# Redesigning a minibinder for XerC, round by round

The target is the tyrosine recombinase XerC from Mobiluncus.

Target sequence: MCPELLNPQPYLDYLVVERGASPHTVAAYTRDLRRYITFLIANGVNSLDEVTLPLLESFARALEAGFGDYAAVAPSSARRAIASVRSWHRYAYETGAVRANPTKGIAPAKVGAHLPTVLTVEEVQTLLEAASAPGDDNALRDRALLEFLYATGARISEAVNLAVDDINLDEEIPLVRLFGKGRKERLSMLGHLAKDALEAYLVRVRPRLAEKGRSQGRVFLNTLGRPLSRQSAWAIIQAAAQRAQITVPVGPHTLRHCFATHLLQGGADVRAVQELLGHASVTTTQIYTKVSNDMLREVYASAHPRARW

Starting binder: MSELEAAKEYLRKKVEEKLAEGMDMDEVTEAMFKELEKVPDEEEAKLLYLGFISVYFEVEGDFDDWD

Here is the predicted structure of the unmutated complex.
Amino acid sequence: MCPELLNPQPYLDYLVVERGASPHTVAAYTRDLRRYITFLIANGVNSLDEVTLPLLESFARALEAGFGDYAAVAPSSARRAIASVRSWHRYAYETGAVRANPTKGIAPAKVGAHLPTVLTVEEVQTLLEAASAPGDDNALRDRALLEFLYATGARISEAVNLAVDDINLDEEIPLVRLFGKGRKERLSMLGHLAKDALEAYLVRVRPRLAEKGRSQGRVFLNTLGRPLSRQSAWAIIQAAAQRAQITVPVGPHTLRHCFATHLLQGGADVRAVQELLGHASVTTTQIYTKVSNDMLREVYASAHPRARW
Amino acid sequence: MSELEAAKEYLRKKVEEKLAEGMDMDEVTEAMFKELEKVPDEEEAKLLYLGFISVYFEVEGDFDDWD
Repeated sequence: MCPELLNPQPYLDYLVVERGASPHTVAAYTRDLRRYITFLIANGVNSLDEVTLPLLESFARALEAGFGDYAAVAPSSARRAIASVRSWHRYAYETGAVRANPTKGIAPAKVGAHLPTVLTVEEVQTLLEAASAPGDDNALRDRALLEFLYATGARISEAVNLAVDDINLDEEIPLVRLFGKGRKERLSMLGHLAKDALEAYLVRVRPRLAEKGRSQGRVFLNTLGRPLSRQSAWAIIQAAAQRAQITVPVGPHTLRHCFATHLLQGGADVRAVQELLGHASVTTTQIYTKVSNDMLREVYASAHPRARW
Repeated sequence: MSELEAAKEYLRKKVEEKLAEGMDMDEVTEAMFKELEKVPDEEEAKLLYLGFISVYFEVEGDFDDWD
């Protein structure tokens, strides 16, 4: 068997270089594709060109049942694994490395069984209050984190990487610099409630944490004075949701989804929301120049539930 | 079924089709923006975008950054 004829590295490099995929995304796809390659080798396949639709269907079943040393995977992990496989085959076909793309025959994976995907404004308020409920220094940080996520629509990764130099709280509606996929910069905003929560943390808690360790200029710090990890930020959100007794599933993008939905329901223009979420692609760099910072502030102030106060 | 739920169901099928073609979510998002630009009615475009972001956040939790 020659693993070089099953080498996904050109595709993984394409994801980094051309698509700006994060290290975490590349790591996840690498794990998924290694599992797939192991399955192919176990089935006597020597190159991607030999893969048939029946074999792909067998792989999908093997994900559910487990195979070899690999345990059965959860449905969401299986969807990601199949998506990685489709994307690799497409890349190989479009670049001429293979003659066919058999993944077009796989039945589409169903996107999610429905639970409500968005909290109400009132449920978000309860979640934010639950973050501060313990009343200690961690509660001030946790409240500031959740207020920030809801105010800006930031990803958890963007929040934990936020530098003190990327915020300026001296304006009524401060601007925040966020760096997304491919290190692309976007601006977002803090309403007065998020500003107040962030100021309380920055003034009353962060200085004591920063004395303990190497903060690296990050806003959100753990109890050792180091940058808060994504895992810890996610745990903070889960703990707040549990204290708030929120019965719908709360995921890592829930507050970002609420941000977008509540802005649109409050009357925000779709293009302003696209810009604030960082949905604008590199190929549409003109979107930023078409929407002024003052226009974004006005839309935000009129539409965001936490900005109108 | 509300208009939002109908839009969400329509967009779910569209997103599923594009993912089945091997697109990643950035490619899907770009394709959906181009389609929304062609919708002349502002309220319809807003409804379709609400439907799309609902599907987007269900899918994105499966692929990126939320571990």

Every structure and every change in binding described here was computed, not measured.

## Round 1: Leu50→Lys + Ser54→Glu

A note on Leu50→Lys + Ser54→Glu: the pair was predicted to weaken affinity for the target. The starting design therefore remained the best design so far. Both positions are on the binder's third helix. Leu50 had rested against the target's Thr261 and Leu264, while Ser54 only grazed His257. Swapping an oily side chain for a charged one beside Leu264 may have cost packing. The model gave no reliable placement for either new residue, though, so the blame can't be divided.

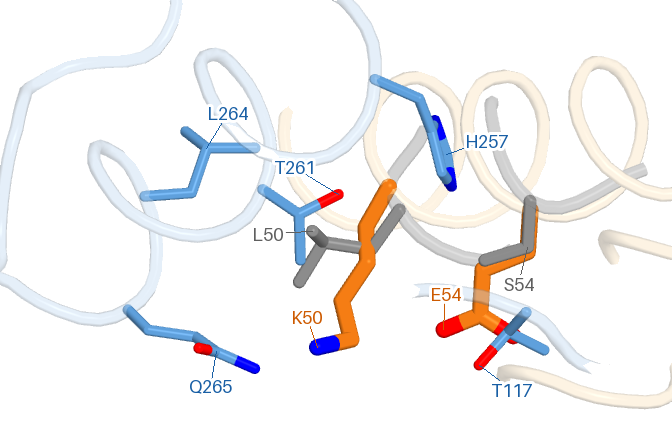
Close-up of Leu50→Lys + Ser54→Glu, with the old side chains gray, the new ones orange and the target's Thr117, His257, Thr261, Leu264 and Gln265 blue. Only one of the repeated predictions is pictured each time, with dashes for its possible hydrogen bonds; only those that persist from model to model count as bonds in the text.

## Round 2: Ala45→Glu

Here's the takeaway for Ala45→Glu: binding was predicted to improve, and the replacement was carried forward. Position 45 is on helix 3, where the alanine had no lasting contact with the target. The glutamate packed against the target's Val270 and formed a salt bridge with Arg271. This was a single replacement, so the gain belongs to it, and the likely reason is the pairing of opposite charges.

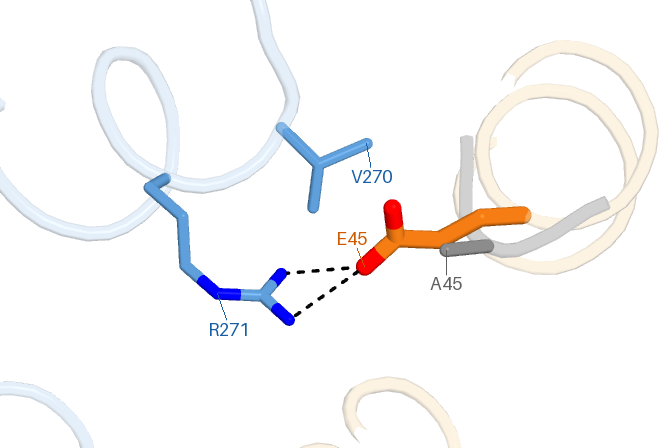
Close-up of Ala45→Glu with the target's Val270 and Arg271.

## Round 3: Ser54→Asp

With Ser54→Asp applied, binding to the target was presumably maintained, and the best design so far stayed as it was. Ser54 had made only slight contact with the target's His257, and the aspartate hydrogen-bonded to it. Why didn't that help? Perhaps the new bond merely repaid the cost of taking a charged group out of water.

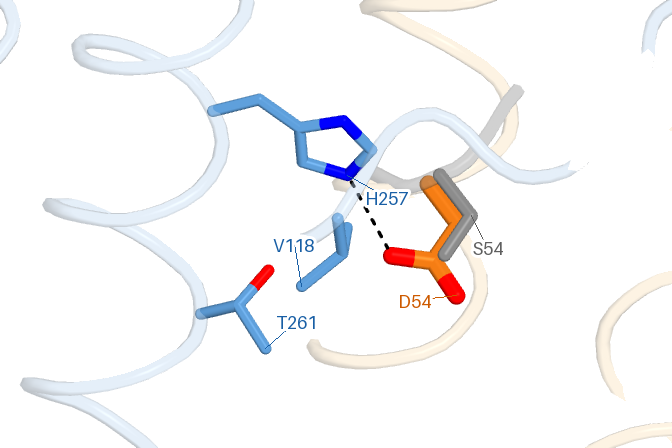
Close-up of Ser54→Asp with the target's Val118, His257 and Thr261.

## Round 4: Glu16→Asn + Asp26→Gln + Tyr56→Trp

A note on Glu16→Asn + Asp26→Gln + Tyr56→Trp: together they were predicted to weaken affinity for the target severely, and none was kept. On helix 1, Glu16 had packed on the target's Lys110 and Val111 and hydrogen-bonded to Val111's backbone. On helix 2, Asp26 had formed a salt bridge with Arg19. On helix 3, Tyr56 had hydrogen-bonded to Arg155 and packed on His279. None of the new residues could be placed with confidence. Losing the negative charge opposite Arg19 may have contributed, but three replacements arrived together.

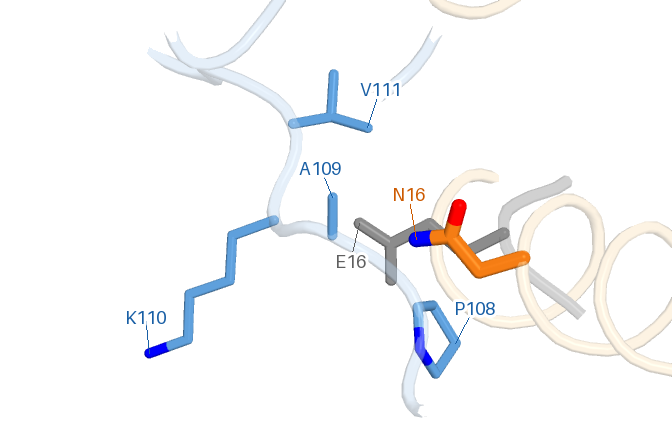
Close-up of Glu16→Asn with the target's Pro108, Ala109, Lys110 and Val111.

## Round 5: Glu37→Asn + Ile53→Leu + Phe63→Leu

Here's the takeaway for Glu37→Asn + Ile53→Leu + Phe63→Leu: binding was predicted to improve, and all three joined the best design so far. At the end of helix 2, Glu37 had just touched the target's Arg271, and the asparagine hydrogen-bonded to it. On helix 3, Ile53 had packed on His257 and Ala260, whereas the leucine spread lighter contacts over those two plus Leu264, Leu277 and His279. Further along, residue 63 exchanged packing on Ala83 for packing on Arg80. The binder's Thr29 also came away from His279. The new polar contact at Arg271 may have helped, but no round isolated it.

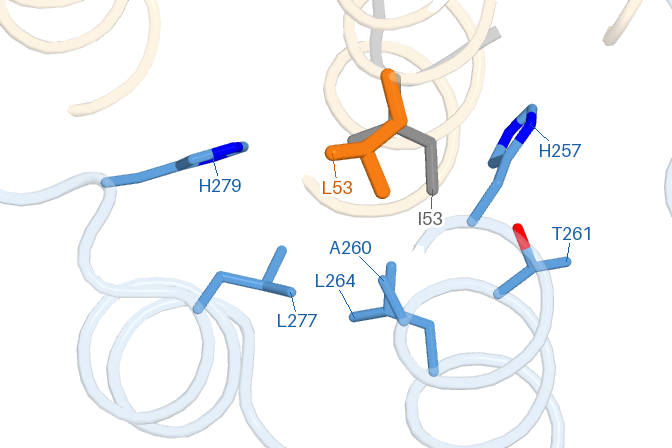
Close-up of Ile53→Leu with the target's His257, Ala260, Thr261, Leu264, Leu277 and His279.

## Round 6: Leu50→Glu + Gly61→Glu

With Leu50→Glu + Gly61→Glu applied, binding to the target was presumably maintained, so neither was carried forward. Glu50 stayed against the target's Thr261 but gave up Leu264, gaining a hydrogen bond to Gln265 instead. Gly61, near the end of helix 3, had lightly touched His253, and the glutamate packed on both Pro252 and His253. Elsewhere, the binder's Thr29 returned to His279, Leu53 packed on Ala260, and Asp65 formed a salt bridge with Arg31. At position 50, polar contact may simply have paid for the lost oily one.

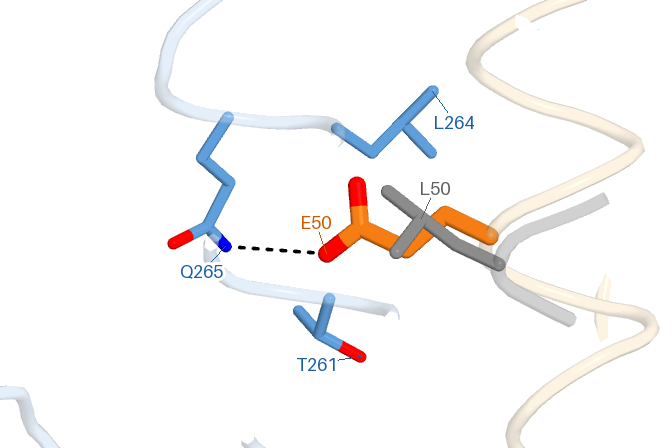
Close-up of Leu50→Glu with the target's Thr261, Leu264 and Gln265.

## Round 7: Trp66→Phe

A note on Trp66→Phe: it was predicted to leave affinity for the target about as it was, and the tryptophan stayed. Residue 66 lies in the tail after helix 3. The tryptophan had packed on the target's Ile156, Arg230, Trp234 and Pro252. The phenylalanine kept all four and added Gln231, while the binder's Tyr56 hydrogen-bonded to Arg155. Both side chains are large and aromatic, which probably explains why one could stand in for the other.

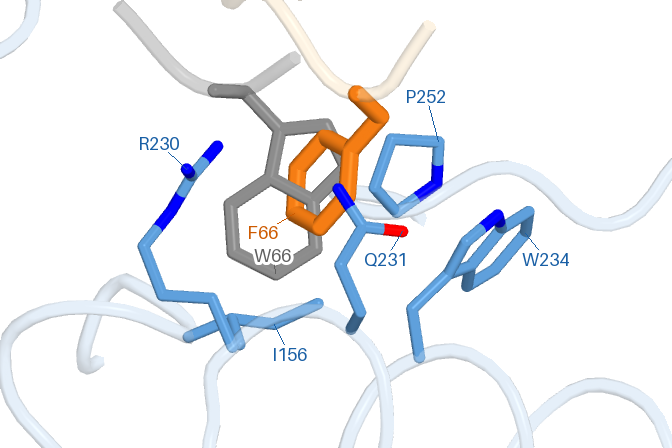
Close-up of Trp66→Phe, the old binder laid onto the new pose, with the target's Ile156, Arg230, Gln231, Trp234 and Pro252.

## Round 8: Glu16→Ile + Ala20→Tyr + Glu45→Lys + Val55→Glu

Here's the takeaway for Glu16→Ile + Ala20→Tyr + Glu45→Lys + Val55→Glu: binding was predicted to deteriorate, and the best design so far was unchanged. The binder shifted on the target. Ile16 lost the contacts with Lys110 and Val111. Tyr20 packed on Ala83, replacing packing on Pro108 and a backbone hydrogen bond to Arg86. Glu55 left Val111 for a salt bridge with Arg79. Lys45 lost both Val270 and Arg271, and Asn37 also let go of Arg271. A positive charge at 45 probably sat badly near that arginine, though the other three changes may share the blame.

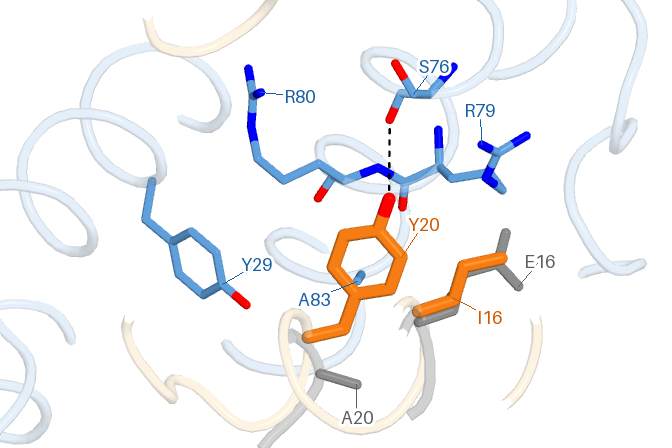
Close-up of Ala20→Tyr and Glu16→Ile, the old binder laid onto the new pose, with the target's Tyr29, Ser76, Arg79, Arg80 and Ala83.

## Round 9: Asp24→Ser

With Asp24→Ser applied, binding to the target was presumably reduced, and the aspartate was retained. Asp24 sits in the loop between helices 1 and 2, where it had formed a salt bridge with the target's Arg19. The serine managed only a light touch on Tyr29. The binder's Glu27 did pick up a salt bridge with Arg19, but evidently not enough to compensate. This replacement stood alone, and the lost charge pairing is its likeliest cost.

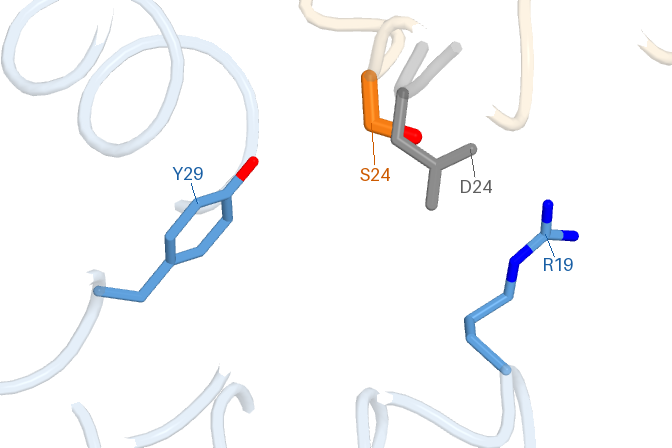
Close-up of Asp24→Ser with the target's Arg19 and Tyr29.

## Round 10: Glu16→Gln + Met23→Phe + Leu50→Phe

A note on Glu16→Gln + Met23→Phe + Leu50→Phe: the set was predicted to weaken affinity for the target severely, and it was dropped. Before the change, Glu16 held the target's Lys110 and Val111, Met23 in the first loop brushed Arg90, and Leu50 packed on Thr261 and Leu264. Afterward, no trustworthy position emerged for any of the three. The contacts therefore can't explain the result or say which replacement did the damage.

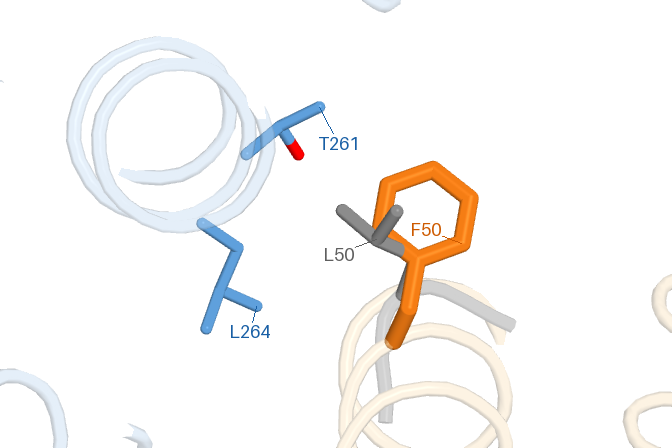
Close-up of Leu50→Phe with the target's Thr261 and Leu264.

## Round 11: Met23→Tyr + Asp62→Gln

Here's the takeaway for Met23→Tyr + Asp62→Gln: binding was predicted to improve, and both entered the best design so far. Tyr23 packed firmly on the target's Arg90, which the methionine had only brushed. On helix 3, Asp62 had packed on Ser76 and formed a salt bridge with Arg79. Gln62 gave that up for light contacts with Ser76, Arg79, Lys110, Val111 and Gly112. The binder's Thr29 also packed on His279 again. Aromatic rings often sit well against arginine, so Tyr23 may have helped, but the pair was never separated.

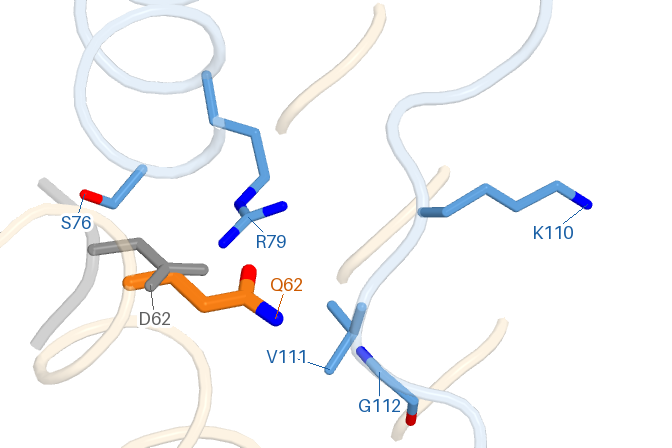
Close-up of Asp62→Gln with the target's Ser76, Arg79, Lys110, Val111 and Gly112.

## Round 12: Lys46→Ile + Tyr56→Leu + Glu58→Asp + Asp65→Asn

With Lys46→Ile + Tyr56→Leu + Glu58→Asp + Asp65→Asn applied, binding to the target was presumably much reduced, and the set was abandoned. The binder took up a different pose. Residue 46 moved from the target's Val270 to Arg256, Leu277 and His279. Tyr56 had packed on and hydrogen-bonded to His279, but Leu56 only skimmed Leu115. Asp58 lost Val111, Leu115 and Pro116, and Asn65 lost its packing and hydrogen bond with His24. Leucine cannot hydrogen-bond through its side chain as tyrosine can, which may be part of the story.

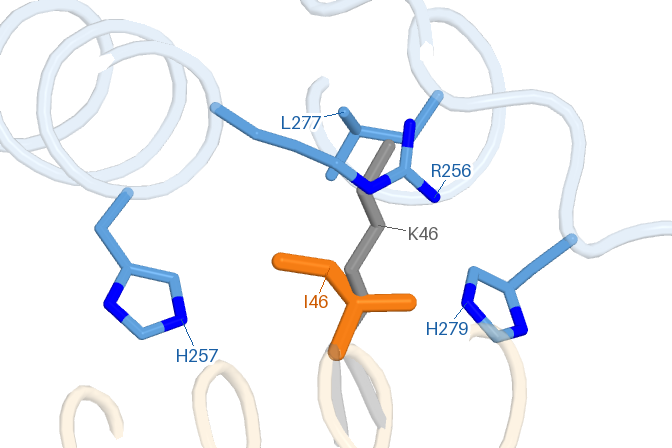
Close-up of Lys46→Ile, the old binder laid onto the new pose, with the target's Arg256, His257, Leu277 and His279.

## Round 13: Ala20→Glu + Phe33→Thr

A note on Ala20→Glu + Phe33→Thr: they were predicted to leave affinity for the target roughly as it was, so neither was adopted. On helix 1, residue 20 traded a backbone hydrogen bond to the target's Arg86 and packing on Pro108 for packing on Lys104. On helix 2, Phe33 had packed on Gln274 and His279. Thr33 kept Gln274 and hydrogen-bonded to His279's backbone. The binder's Asn37 gained contacts with Arg271 and Gln274, while Leu63 lost Arg80 and Asp64 lost a salt bridge with Arg230. Gains and losses probably offset each other.

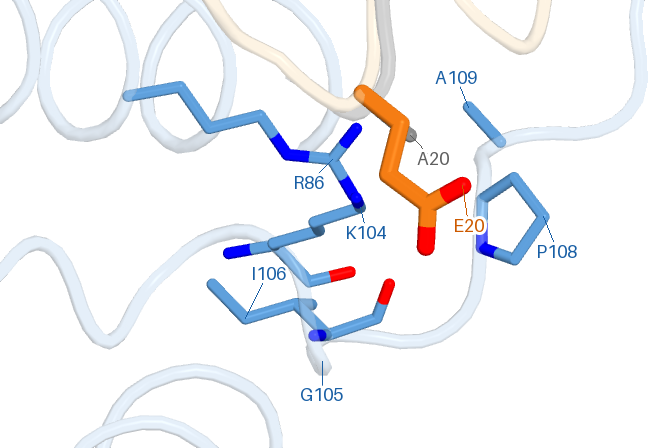
Close-up of Ala20→Glu with the target's Arg86, Lys104, Gly105, Ile106, Pro108 and Ala109.

## Round 14: Glu16→Gln + Asp26→Trp + Glu27→Val + Glu45→Tyr

Here's the takeaway for Glu16→Gln + Asp26→Trp + Glu27→Val + Glu45→Tyr: binding was predicted to deteriorate sharply, and the best design so far stood. Gln16 still hydrogen-bonded to Val111's backbone. Trp26 replaced a salt bridge with the target's Lys181 by packing on Leu15, Ala21, Thr25 and Tyr29. Val27 lost salt bridging to Arg90 and most of its hold on Arg19. Tyr45 kept Val270 and reached Gln274, but without a charge for Arg271. Four acids had gone, three of them paired with basic target residues, and that is the likeliest common cause.

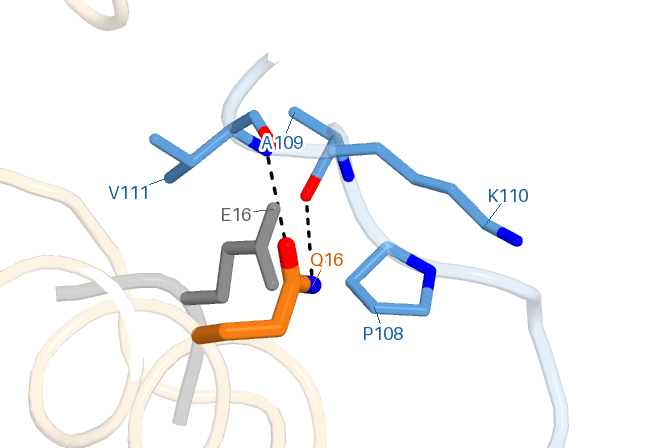
Close-up of Glu16→Gln with the target's Pro108, Ala109, Lys110 and Val111.

## Round 15: Glu27→Tyr + Glu45→Val + Ser54→Asn + Asp65→Gln

With Glu27→Tyr + Glu45→Val + Ser54→Asn + Asp65→Gln applied, binding to the target was presumably much reduced, and nothing was carried forward. Tyr27 lost the salt bridge with the target's Arg90, and Val45 kept Val270 but not the salt bridge with Arg271. Asn54 slipped off Leu115, while Gln65 left His24 for Tyr29 and Arg80. The binder's Glu42 did reach Arg271, yet Tyr49 lost its hydrogen bond to His279. Removing two paired acids probably hurt, though the four replacements can't be ranked.

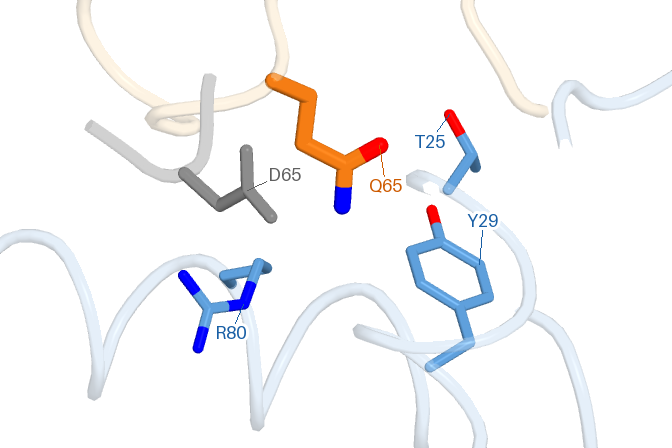
Close-up of Asp65→Gln, the old binder laid onto the new pose, with the target's Thr25, Tyr29 and Arg80.

## Round 16: Glu16→Ser + Leu50→Glu + Glu58→Gly + Gly61→Glu

A note on Glu16→Ser + Leu50→Glu + Glu58→Gly + Gly61→Glu: the set was predicted to improve affinity for the target, and all four were adopted. Ser16 gave up packing on the target's Ala109, Lys110 and Val111 but kept the hydrogen bond to Val111's backbone. Glu50 again exchanged Leu264 for Gln265. Gly58 shed most of its predecessor's packing, and Glu61 made only light contacts. Meanwhile, the binder's Arg12 hydrogen-bonded to Val111's backbone and packed on Ala113, and Lys46 hydrogen-bonded to Gly267's backbone. The smaller serine may have left room for Arg12, but the credit belongs to the group.

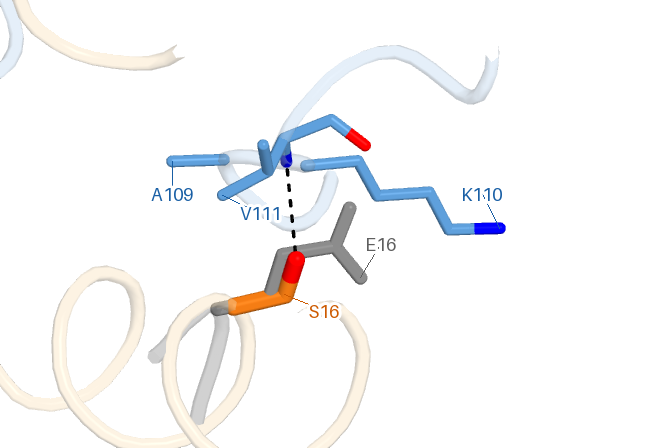
Close-up of Glu16→Ser with the target's Ala109, Lys110 and Val111.

## The design that came out on top

The design from round 16 was the overall best, with predicted binding far better than the starting design's.

Final binder: MSELEAAKEYLRKKVSEKLAEGYDMDEVTEAMFKELNKVPDEEEEKLLYEGFLSVYFGVEEQLDDWD

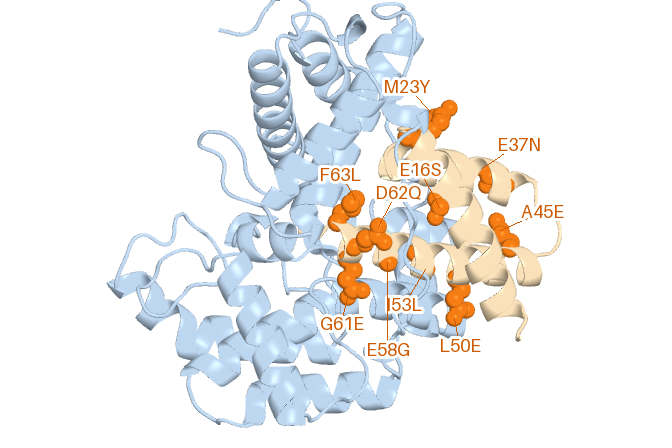
The whole final complex, target pale blue and binder pale orange, with the side chains that differ from the start shown as orange spheres.

## What this target wants from a binder

The predictions favor acids opposite the target's basic patches: Asp24 and Glu27 near Arg19 and Arg90, Asp26 near Lys181, and Glu45 near Arg271. The evidence is firmest at 24 and 45, where single replacements were tested. Avoid neutralizing several of these at once, and be wary of a lysine at 45.

They also favor aromatic residues at several points. Tyr23 lies on Arg90, Tyr49 and Tyr56 cover the stretch from Leu264 to His279, and Phe57 sits among His253, Arg256 and His257. Position 66 wants a large aromatic, and tryptophan and phenylalanine served about equally well.

Position 16 calls for more caution. Serine, reaching Val111's backbone, belonged to the best design, but glutamine kept that same bond in a set that failed, so the bond alone is no guarantee. Position 50 accepted leucine or glutamate, while lysine and phenylalanine appeared only in losing sets. Position 54 gained nothing clear from an added charge.

Above all, the predictions favor matching charge first, then keeping the aromatic contacts, and testing replacements singly wherever the cause matters.